Reading an antibody interface with methylmalonyl-CoA epimerase

The target, methylmalonyl-CoA epimerase from a Chloroflexota bacterium: MKRVHHVGIAVADLDAAIKLYTDTLGGRLERRGRVEGLEFALIDAGGDELELLAPDDAESAIGKFVKERGPGIHHVAYGVDDIHRELDRLRAAGLEQAGDVRTGVHGTPIVFLHPKSVGGVLTELVQE

The starting antibody Fv: VH: EVQLQESGAELMKPGASVKISCKATGYTFTGLFIEWIKQRPGHSLEWIGEIAVSAGQTYYNEKVKGKVTFTADASSNTAYMQLSSLTSEDSAVYYCARLKKYIRYWGQGTTLTVSS VL: DIELTQSPATLSVTPGDSVSLSCRASQSVLKTLHWYQQKSHESPRLLIKYASDLMSGIPSRFSGSGSGTDFTLSINSVETEDFGVYFCQQNYSETPTFGGGTKLDIK

Computed backbone of the complex, before any changes:
Amino acid sequence: MKRVHHVGIAVADLDAAIKLYTDTLGGRLERRGRVEGLEFALIDAGGDELELLAPDDAESAIGKFVKERGPGIHHVAYGVDDIHRELDRLRAAGLEQAGDVRTGVHGTPIVFLHPKSVGGVLTELVQE
Amino acid sequence: EVQLQESGAELMKPGASVKISCKATGYTFTGLFIEWIKQRPGHSLEWIGEIAVSAGQTYYNEKVKGKVTFTADASSNTAYMQLSSLTSEDSAVYYCARLKKYIRYWGQGTTLTVSS
Amino acid sequence: DIELTQSPATLSVTPGDSVSLSCRASQSVLKTLHWYQQKSHESPRLLIKYASDLMSGIPSRFSGSGSGTDFTLSINSVETEDFGVYFCQQNYSETPTFGGGTKLDIK
């Protein structure tokens, strides 16, 4: 684990959240896009990154999160050099994947760790 | 400092295909996207799409679907754009560029001329 | 796609004049709008990011303003090196778009 890569924030309305995090809180919109089940926006906050996540589909994981808990911090992401090697090490230490390795919105491999194995915080690994 | 070097000018016949390259040097970070931008003579700039060089993930402007294919060679930090079934409408300068917040880094442009 | 409409299409001015260039968006882009200068046979050069943030090395006679749908690039006391075409660009939406450009010509 090299550094905190980004903080993921679940939101109900992406345009409203972009306005809040840019006009009101002073961040800068770097990029937005859509992937299966969600829209996202990457906000630069003084050199650090916030990843805003809005559901396209109320039945998606993000949609369920927003419905049950309201908007809020969804996950923390950490940078790693080699995601498969890190997963092997973490599995040997008893940590549990939540889903398969896939390509994230930054164009690099990512994987989630189940919250119950990381102290209750949904955690993402991002290959850098 | 990031630098983007494009391949040289191309003169092509209608119906042919062409592949334009963009080599990035001087960058030290992962997750680099290369943008492709078209400019016809006397016209504005048009975003064609982008590719993540390390992972090969692509995003295309809907207007160019089927015309354009992006590829990349991560080991050489080179992105490629292939245009197929060329017509005179494809005659333009093609820029590669690096998007990080805004387009700060531009290649020198590749002039494509499609002529009978 | 968010359409950006620039006006006027051409400005003919004498060095020393002050000018304003307009860019209007078809829907709000908040402040996620950038200005470029392109001289003949050159790649575009970023002048202003996020509506009003002047890039390092750009002369202070350039300034930008606006938010939402209505944006202005101002040049106080135009110099001969300022002639060229100016483009606005938004990346508020997933598909970045550019305005049609304003050509700044010597009178």

The site spans a target helix carrying Asp15, Ile18 and Lys19, a strand from Arg28 to Arg34, nearby Asp44, and a patch around His106, Gly107 and Glu128. Binder residues are marked VH or VL and numbered sequentially along each chain, not by an antibody scheme; unmarked residues belong to the target. Nothing here is measured: every structure and every effect on binding is a model's prediction. The starting Fv is the first lead.

VL Tyr92 hydrogen-bonds to Asp15 and, through its backbone, to Arg32. Is VL Tyr92Phe favourable or unfavourable for binding? Strongly unfavourable, the model predicts. It cannot place the variant reliably, and the mutation is dropped. Phenylalanine lacks the hydroxyl, so it may fall short of Asp15 and offer that carboxylate no polar partner.

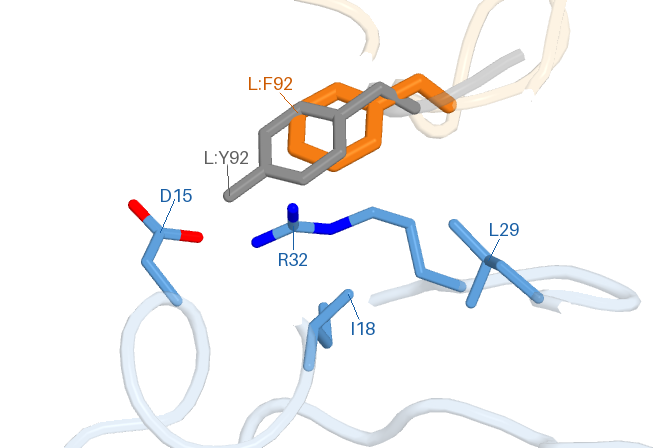
VL Tyr92Phe near Asp15, Ile18 and Arg32, with the old side chain gray, the new one orange and target residues blue. The close-ups each come from a single predicted structure, whose polar contacts are dashed; the text goes by what most predictions agree on, which may be fewer bonds.

VL Asn91 hydrogen-bonds to the backbone of Glu30. Should VL Asn91Lys be prioritized? Yes; predicted binding rises, and this variant becomes the current lead. The lysine only grazes Leu29 and Glu30. VH Ala55 picks up Thr103, while VH Ala52 loses its packing on Gly107 and VH Lys101 its packing on Glu30 and Asp44. A positive charge near Glu30 might help, but the contacts do not explain the gain.

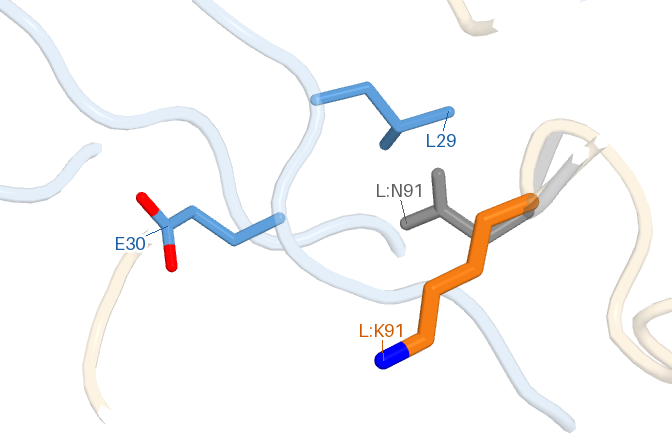
VL Asn91Lys beside Leu29 and Glu30.

VH Gln57 just brushes Thr103 and Gly104. Is the VH Gln57Arg variant a stronger binder than the current lead? No, it is predicted to be much weaker. No dependable complex emerges, and glutamine stays. Such light contact says little about why, though a long cation may be unwelcome on a surface that includes Arg31 and Arg34.

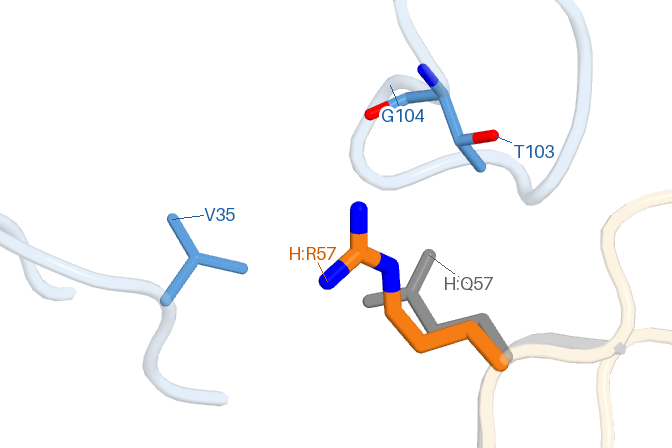
VH Gln57Arg laid onto the earlier pose, near Val35, Thr103 and Gly104.

VH Thr30 rests on Glu128, VL Leu30 on Ile18 and Lys19, and VL Tyr50 on Arg28 and Leu29, with a hydrogen bond to the Leu29 backbone. What is the expected effect of VH Thr30Arg + VL Leu30Glu + VL Tyr50Ile? They are expected to diminish binding sharply. The pose becomes uncertain and the set is discarded. Two new charges look complementary to Glu128 and Lys19, but the set gives up a hydrophobic contact and a hydrogen-bonding ring. No single mutation can be blamed.

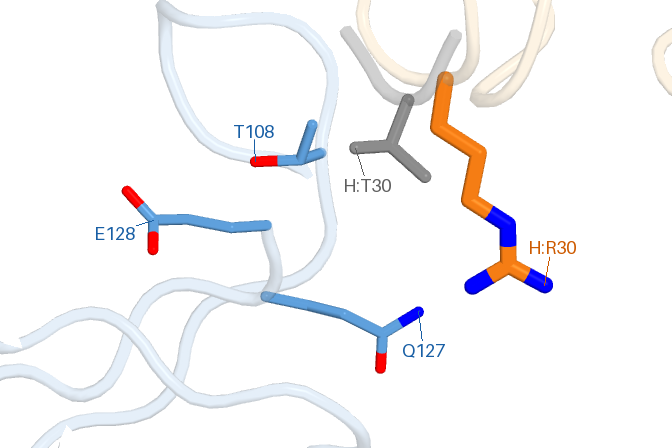
VH Thr30Arg laid onto the earlier pose, near Thr108, Gln127 and Glu128.

VH Glu50 forms a salt bridge with Arg31, VH Ala55 lies against Thr103, and VH Gln57 skims Thr103 and Gly104. Is VH Glu50Gln + VH Ala55Leu + VH Gln57Ser worth pursuing? No, it is modelled to bind far worse. It has no trustworthy pose and is set aside. Neutralizing the glutamate or crowding Thr103 with leucine could each hurt, but their effects are not separated.

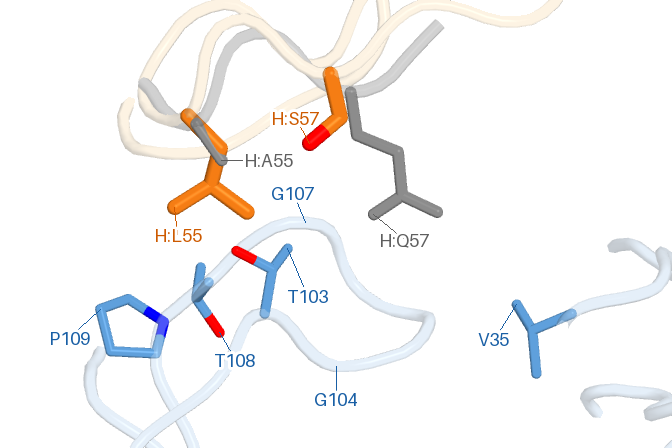
VH Ala55Leu + VH Gln57Ser laid onto the earlier pose, near Thr103, Gly104 and Gly107.

VH Phe33 lies against His106 and Gly107. Is VH Phe33Leu a good idea or a bad one? A bad one: predicted affinity drops steeply. The model finds no convincing arrangement, so phenylalanine remains. A flat ring probably covers histidine and the exposed backbone at glycine better than a smaller, branched side chain.

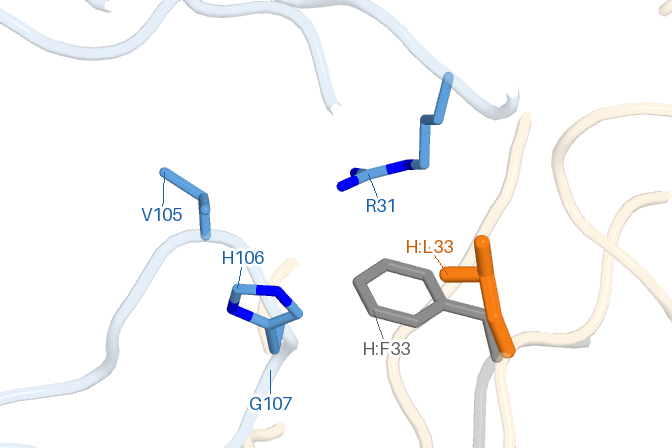
VH Phe33Leu laid onto the earlier pose, near Arg31, His106 and Gly107.

VH Tyr102, in CDR-H3, has no consistent contact with the target. Is VH Tyr102Gly favourable or unfavourable? Favourable, by prediction, and it joins the current lead. Glycine makes only glancing contact with Glu30, too little to explain the gain. Shedding bulk or freeing the backbone may let the loop settle more easily.

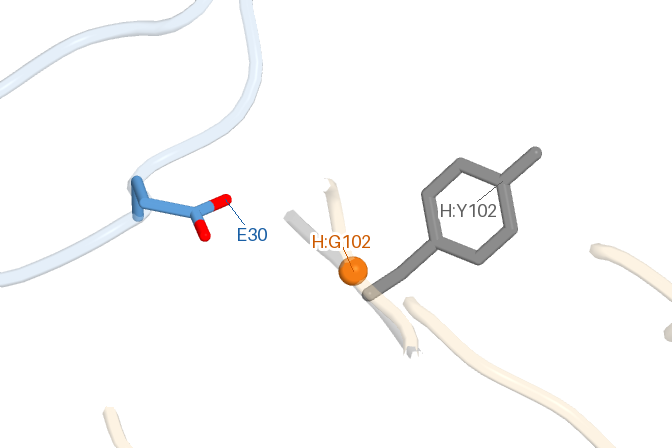
VH Tyr102Gly beside Glu30.

VL Leu30 now nestles against Ile18, Lys19 and Asp23. Does VL Leu30Phe deserve priority? No; computed binding falls a long way, and leucine is kept. Phenylalanine retains only Lys19, although VL Tyr92 gains packing on Leu29. The rigid ring seems to fit this helix face less well than leucine does.

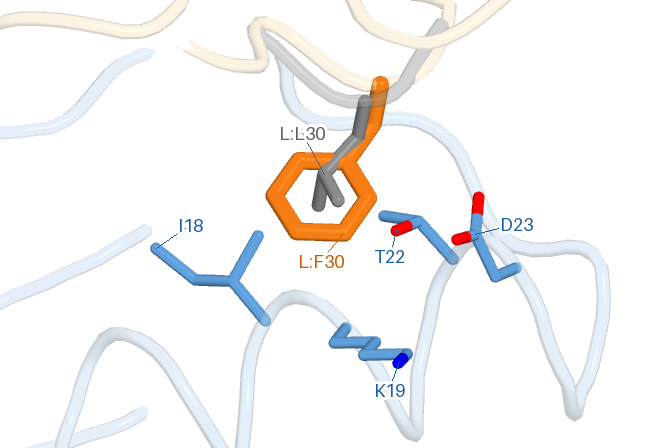
VL Leu30Phe near Ile18, Lys19, Thr22 and Asp23.

VL Tyr50 covers Arg28 and Leu29 and hydrogen-bonds to the Leu29 backbone. Does VL Tyr50Arg bind more strongly than the current lead? No, far more weakly in the prediction. The variant cannot be positioned with confidence and is dropped. It probably forfeits the ring's packing while putting a like charge next to Arg28.

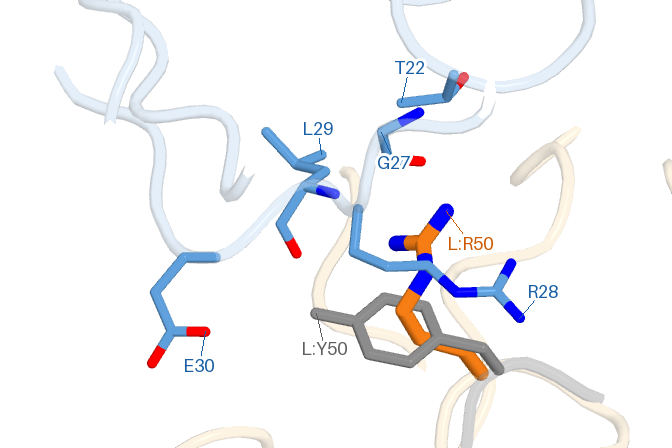
VL Tyr50Arg laid onto the earlier pose, near Arg28, Leu29 and Glu30.

VH Tyr59 lightly meets Arg31, Arg34 and Val35, VL Thr32 sits on Leu29, and VL Lys91 grazes Leu29, Glu30 and Arg31. What should be expected of VH Tyr59Arg + VL Thr32Val + VL Lys91Asn? The set is expected to enhance binding, and all three enter the current lead, undoing the earlier lysine. VL Asn91 regains its bond to the Glu30 backbone, VL Val32 packs against Leu29, and VH Arg59 has no lasting contact. VH Leu99 gains packing on Arg31 and VH Lys101 on Glu30. Meanwhile Arg31 loses VH Phe33 and its salt bridge to VH Glu50, and VL Tyr50 loses packing on Leu29. Valine plausibly suits a leucine neighbour better than polar threonine, but the credit belongs to the set.

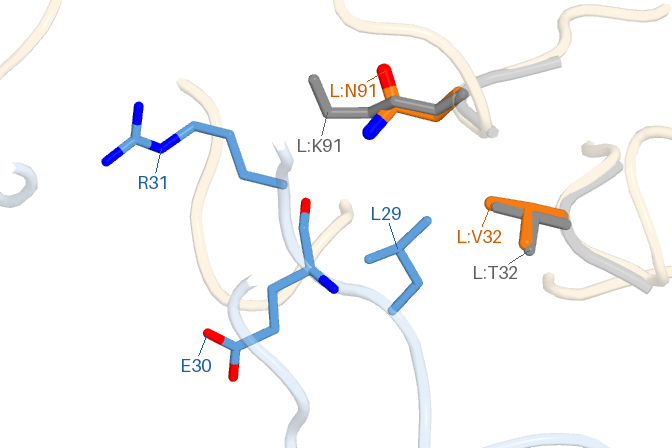
VL Lys91Asn + VL Thr32Val near Leu29, Glu30 and Arg31.

VL Asp53 makes a salt bridge with Arg28. Is the VL Asp53Trp variant worth pursuing? No, its predicted binding is much worse, and aspartate stays. Tryptophan leans on Arg28 without pairing its charge. Other contacts shift: VL Glu94 gains a salt bridge to Arg34, for example, while VL Asn91 and VH Lys101 lose their bonds to the backbones of Glu30 and Gly47. The gains apparently do not repay the lost ion pair and hydrogen bonds.

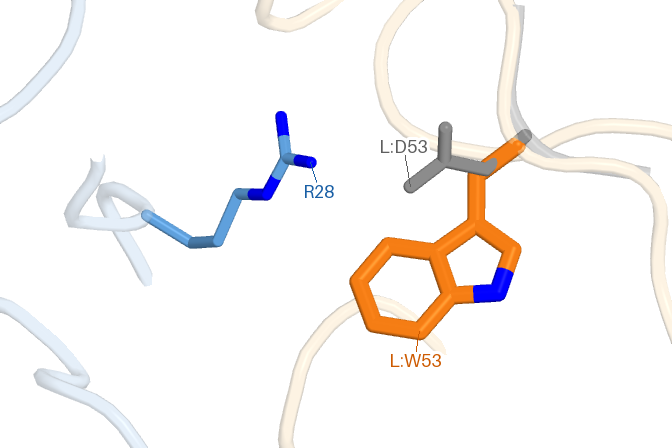
VL Asp53Trp beside Arg28.

VL Leu30 touches Ile18 and Lys19, VL Val32 touches Leu29, and VL Asp53 pairs with Arg28. Good idea or bad: VL Leu30Phe + VL Val32Leu + VL Asp53Asn? Bad; modelled binding drops heavily. With no reliable pose, the set goes no further. VL Leu30Phe has already fared poorly alone and asparagine removes a charge, so little can be concluded about VL Val32Leu.

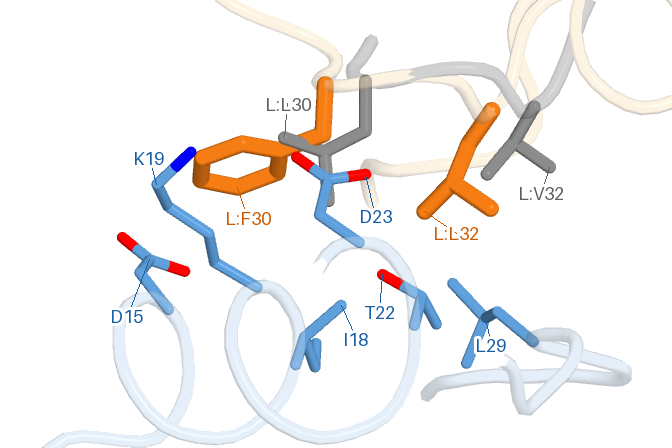
VL Leu30Phe + VL Val32Leu near Ile18, Lys19 and Leu29.

VH Lys101 packs against Glu30, bridges to Asp44 and hydrogen-bonds to the Gly47 backbone. VL Asp53 pairs with Arg28, and VL Tyr92 bonds to Asp15 and rests on Ile18. Is VH Lys101Arg + VL Asp53Trp + VL Tyr92Thr favourable or unfavourable? Very unfavourable, as computed. The placement is unresolved and the current lead stands. VL Asp53Trp could account for this by itself, and threonine is probably too short to reach Asp15, leaving the arginine's effect unknown.

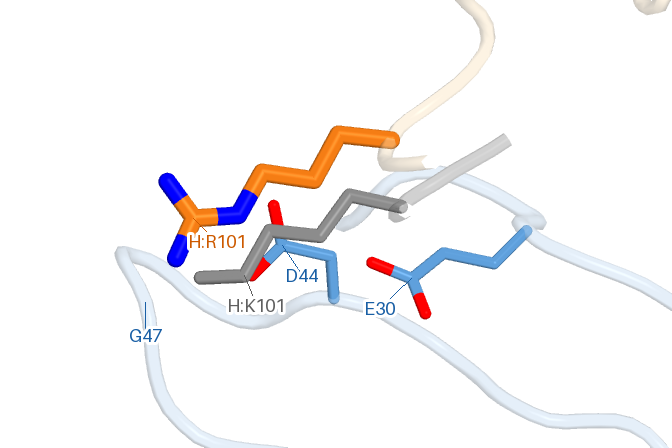
VH Lys101Arg near Glu30, Asp44 and Gly47.

VL Glu94 lies along Arg32 and Gly33, while VL Asp53 holds Arg28 and VL Tyr92 holds Asp15 and Ile18. Should VL Asp53Glu + VL Tyr92Ser + VL Glu94Tyr be prioritized? No; predicted binding falls substantially, and none is kept. VL Glu53 preserves the salt bridge and VL Tyr94 packs against Gly33 and Arg34, but VL Ser92 merely brushes Leu29 and Arg32. Arg31 regains VH Phe33 and VH Glu50 yet sits near the like-charged VH Arg59, and VH Lys101 loses Gly47. Losing the tyrosine's hold on the helix is a plausible cause, though not an isolated one.

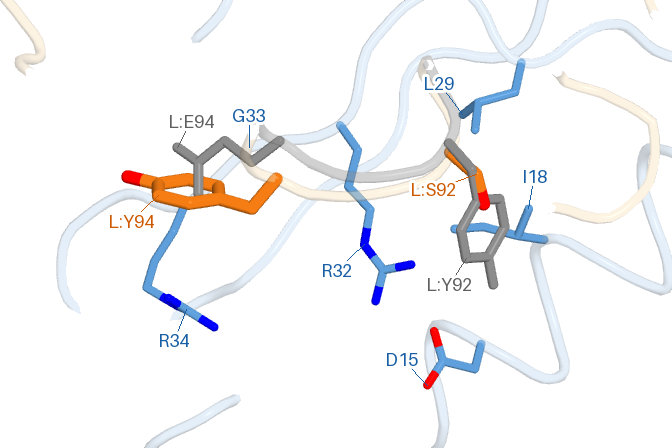
VL Glu94Tyr + VL Tyr92Ser near Asp15, Ile18, Arg32 and Arg34.

VL Tyr92 still bonds to Asp15 and packs against Ile18. Is the VL Tyr92Trp variant stronger than the current lead? No, it is predicted to be about equivalent, so tyrosine stays. Tryptophan packs against both residues without the hydrogen bond. That bond is therefore apparently replaceable, perhaps when a larger ring spans the same distance.

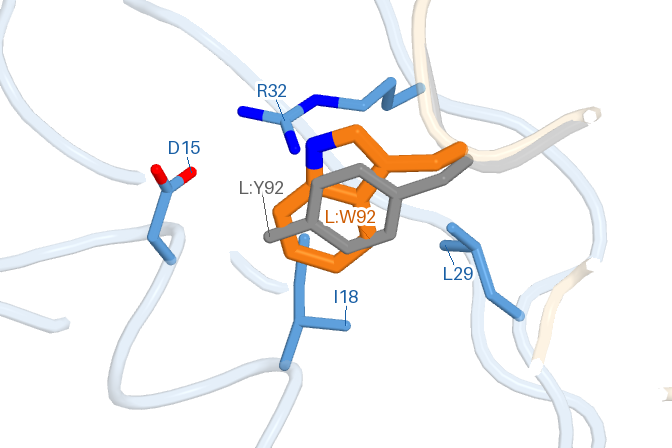
VL Tyr92Trp near Asp15, Ile18, Leu29 and Arg32.

VH Leu99 rests on Arg31, VH Gly102 skims Leu29 and Glu30, and VL Tyr92 engages Asp15 and Ile18. What is the expected effect of VH Leu99Ile + VH Gly102Gln + VL Tyr92Met? Binding is expected to diminish greatly, and the current lead is unchanged. VH Gln102 hydrogen-bonds to the backbones of Leu29 and Glu30, but VH Ile99 loses steady contact. VL Met92 keeps Ile18 and makes a backbone bond to Arg32 while giving up Asp15. VL Glu94 bridges to Arg34 but nears the like-charged Glu39, and VL Asn91 and VH Lys101 lose their bonds to the target backbone. The new bonds seem to come at the expense of established ones, with no single culprit identified.

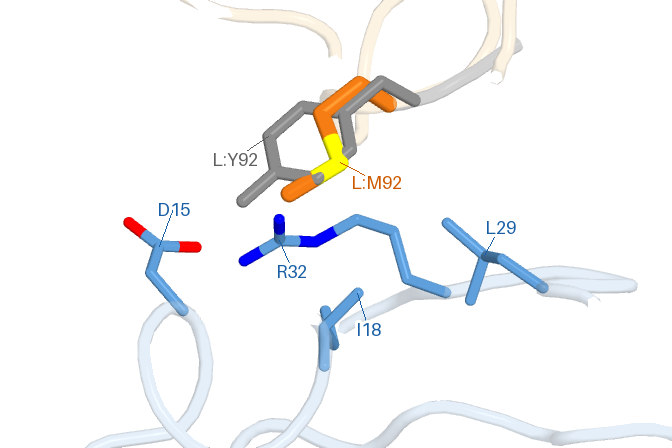
VL Tyr92Met near Asp15, Ile18, Leu29 and Arg32.

The best design carries VH Tyr59Arg + VH Tyr102Gly + VL Thr32Val. It is predicted to bind far better than the start, with a confidently modelled interface.

Its sequence: VH: EVQLQESGAELMKPGASVKISCKATGYTFTGLFIEWIKQRPGHSLEWIGEIAVSAGQTRYNEKVKGKVTFTADASSNTAYMQLSSLTSEDSAVYYCARLKKGIRYWGQGTTLTVSS VL: DIELTQSPATLSVTPGDSVSLSCRASQSVLKVLHWYQQKSHESPRLLIKYASDLMSGIPSRFSGSGSGTDFTLSINSVETEDFGVYFCQQNYSETPTFGGGTKLDIK

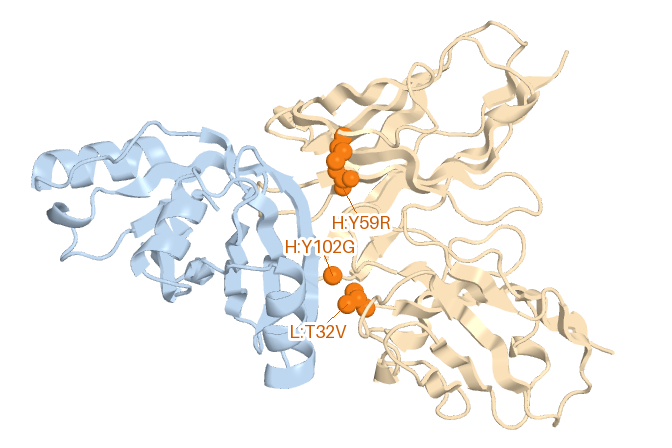
The whole final complex, with the target pale blue, the binder pale orange and side chains that differ from the start as orange spheres.

The predictions favour a binder that keeps an aromatic ring at VH 33 against His106 and Gly107, tyrosine at VL 50 against Arg28 and the Leu29 backbone, and an acid at VL 53 for Arg28. On the helix, they favour leucine at VL 30 and tyrosine or tryptophan at VL 92, reaching Asp15 and Ile18. Glycine is preferred to tyrosine at VH 102. VH Lys101 at Asp44, VH Leu99 at Arg31, VL Val32 at Leu29 and VL Asn91 at the Glu30 backbone complete the core of the modelled interface, though none is shown to be best on its own, and lysine wins at VL 91 in the starting context.

The predictions disfavour arginine at VH 57 or VL 50, phenylalanine at VL 30 or VL 92, leucine at VH 33 and tryptophan at VL 53. Every improvement comes from positions where the existing contact is modest or absent, while the well-fitted rings and the VL 53 acid are best left in place.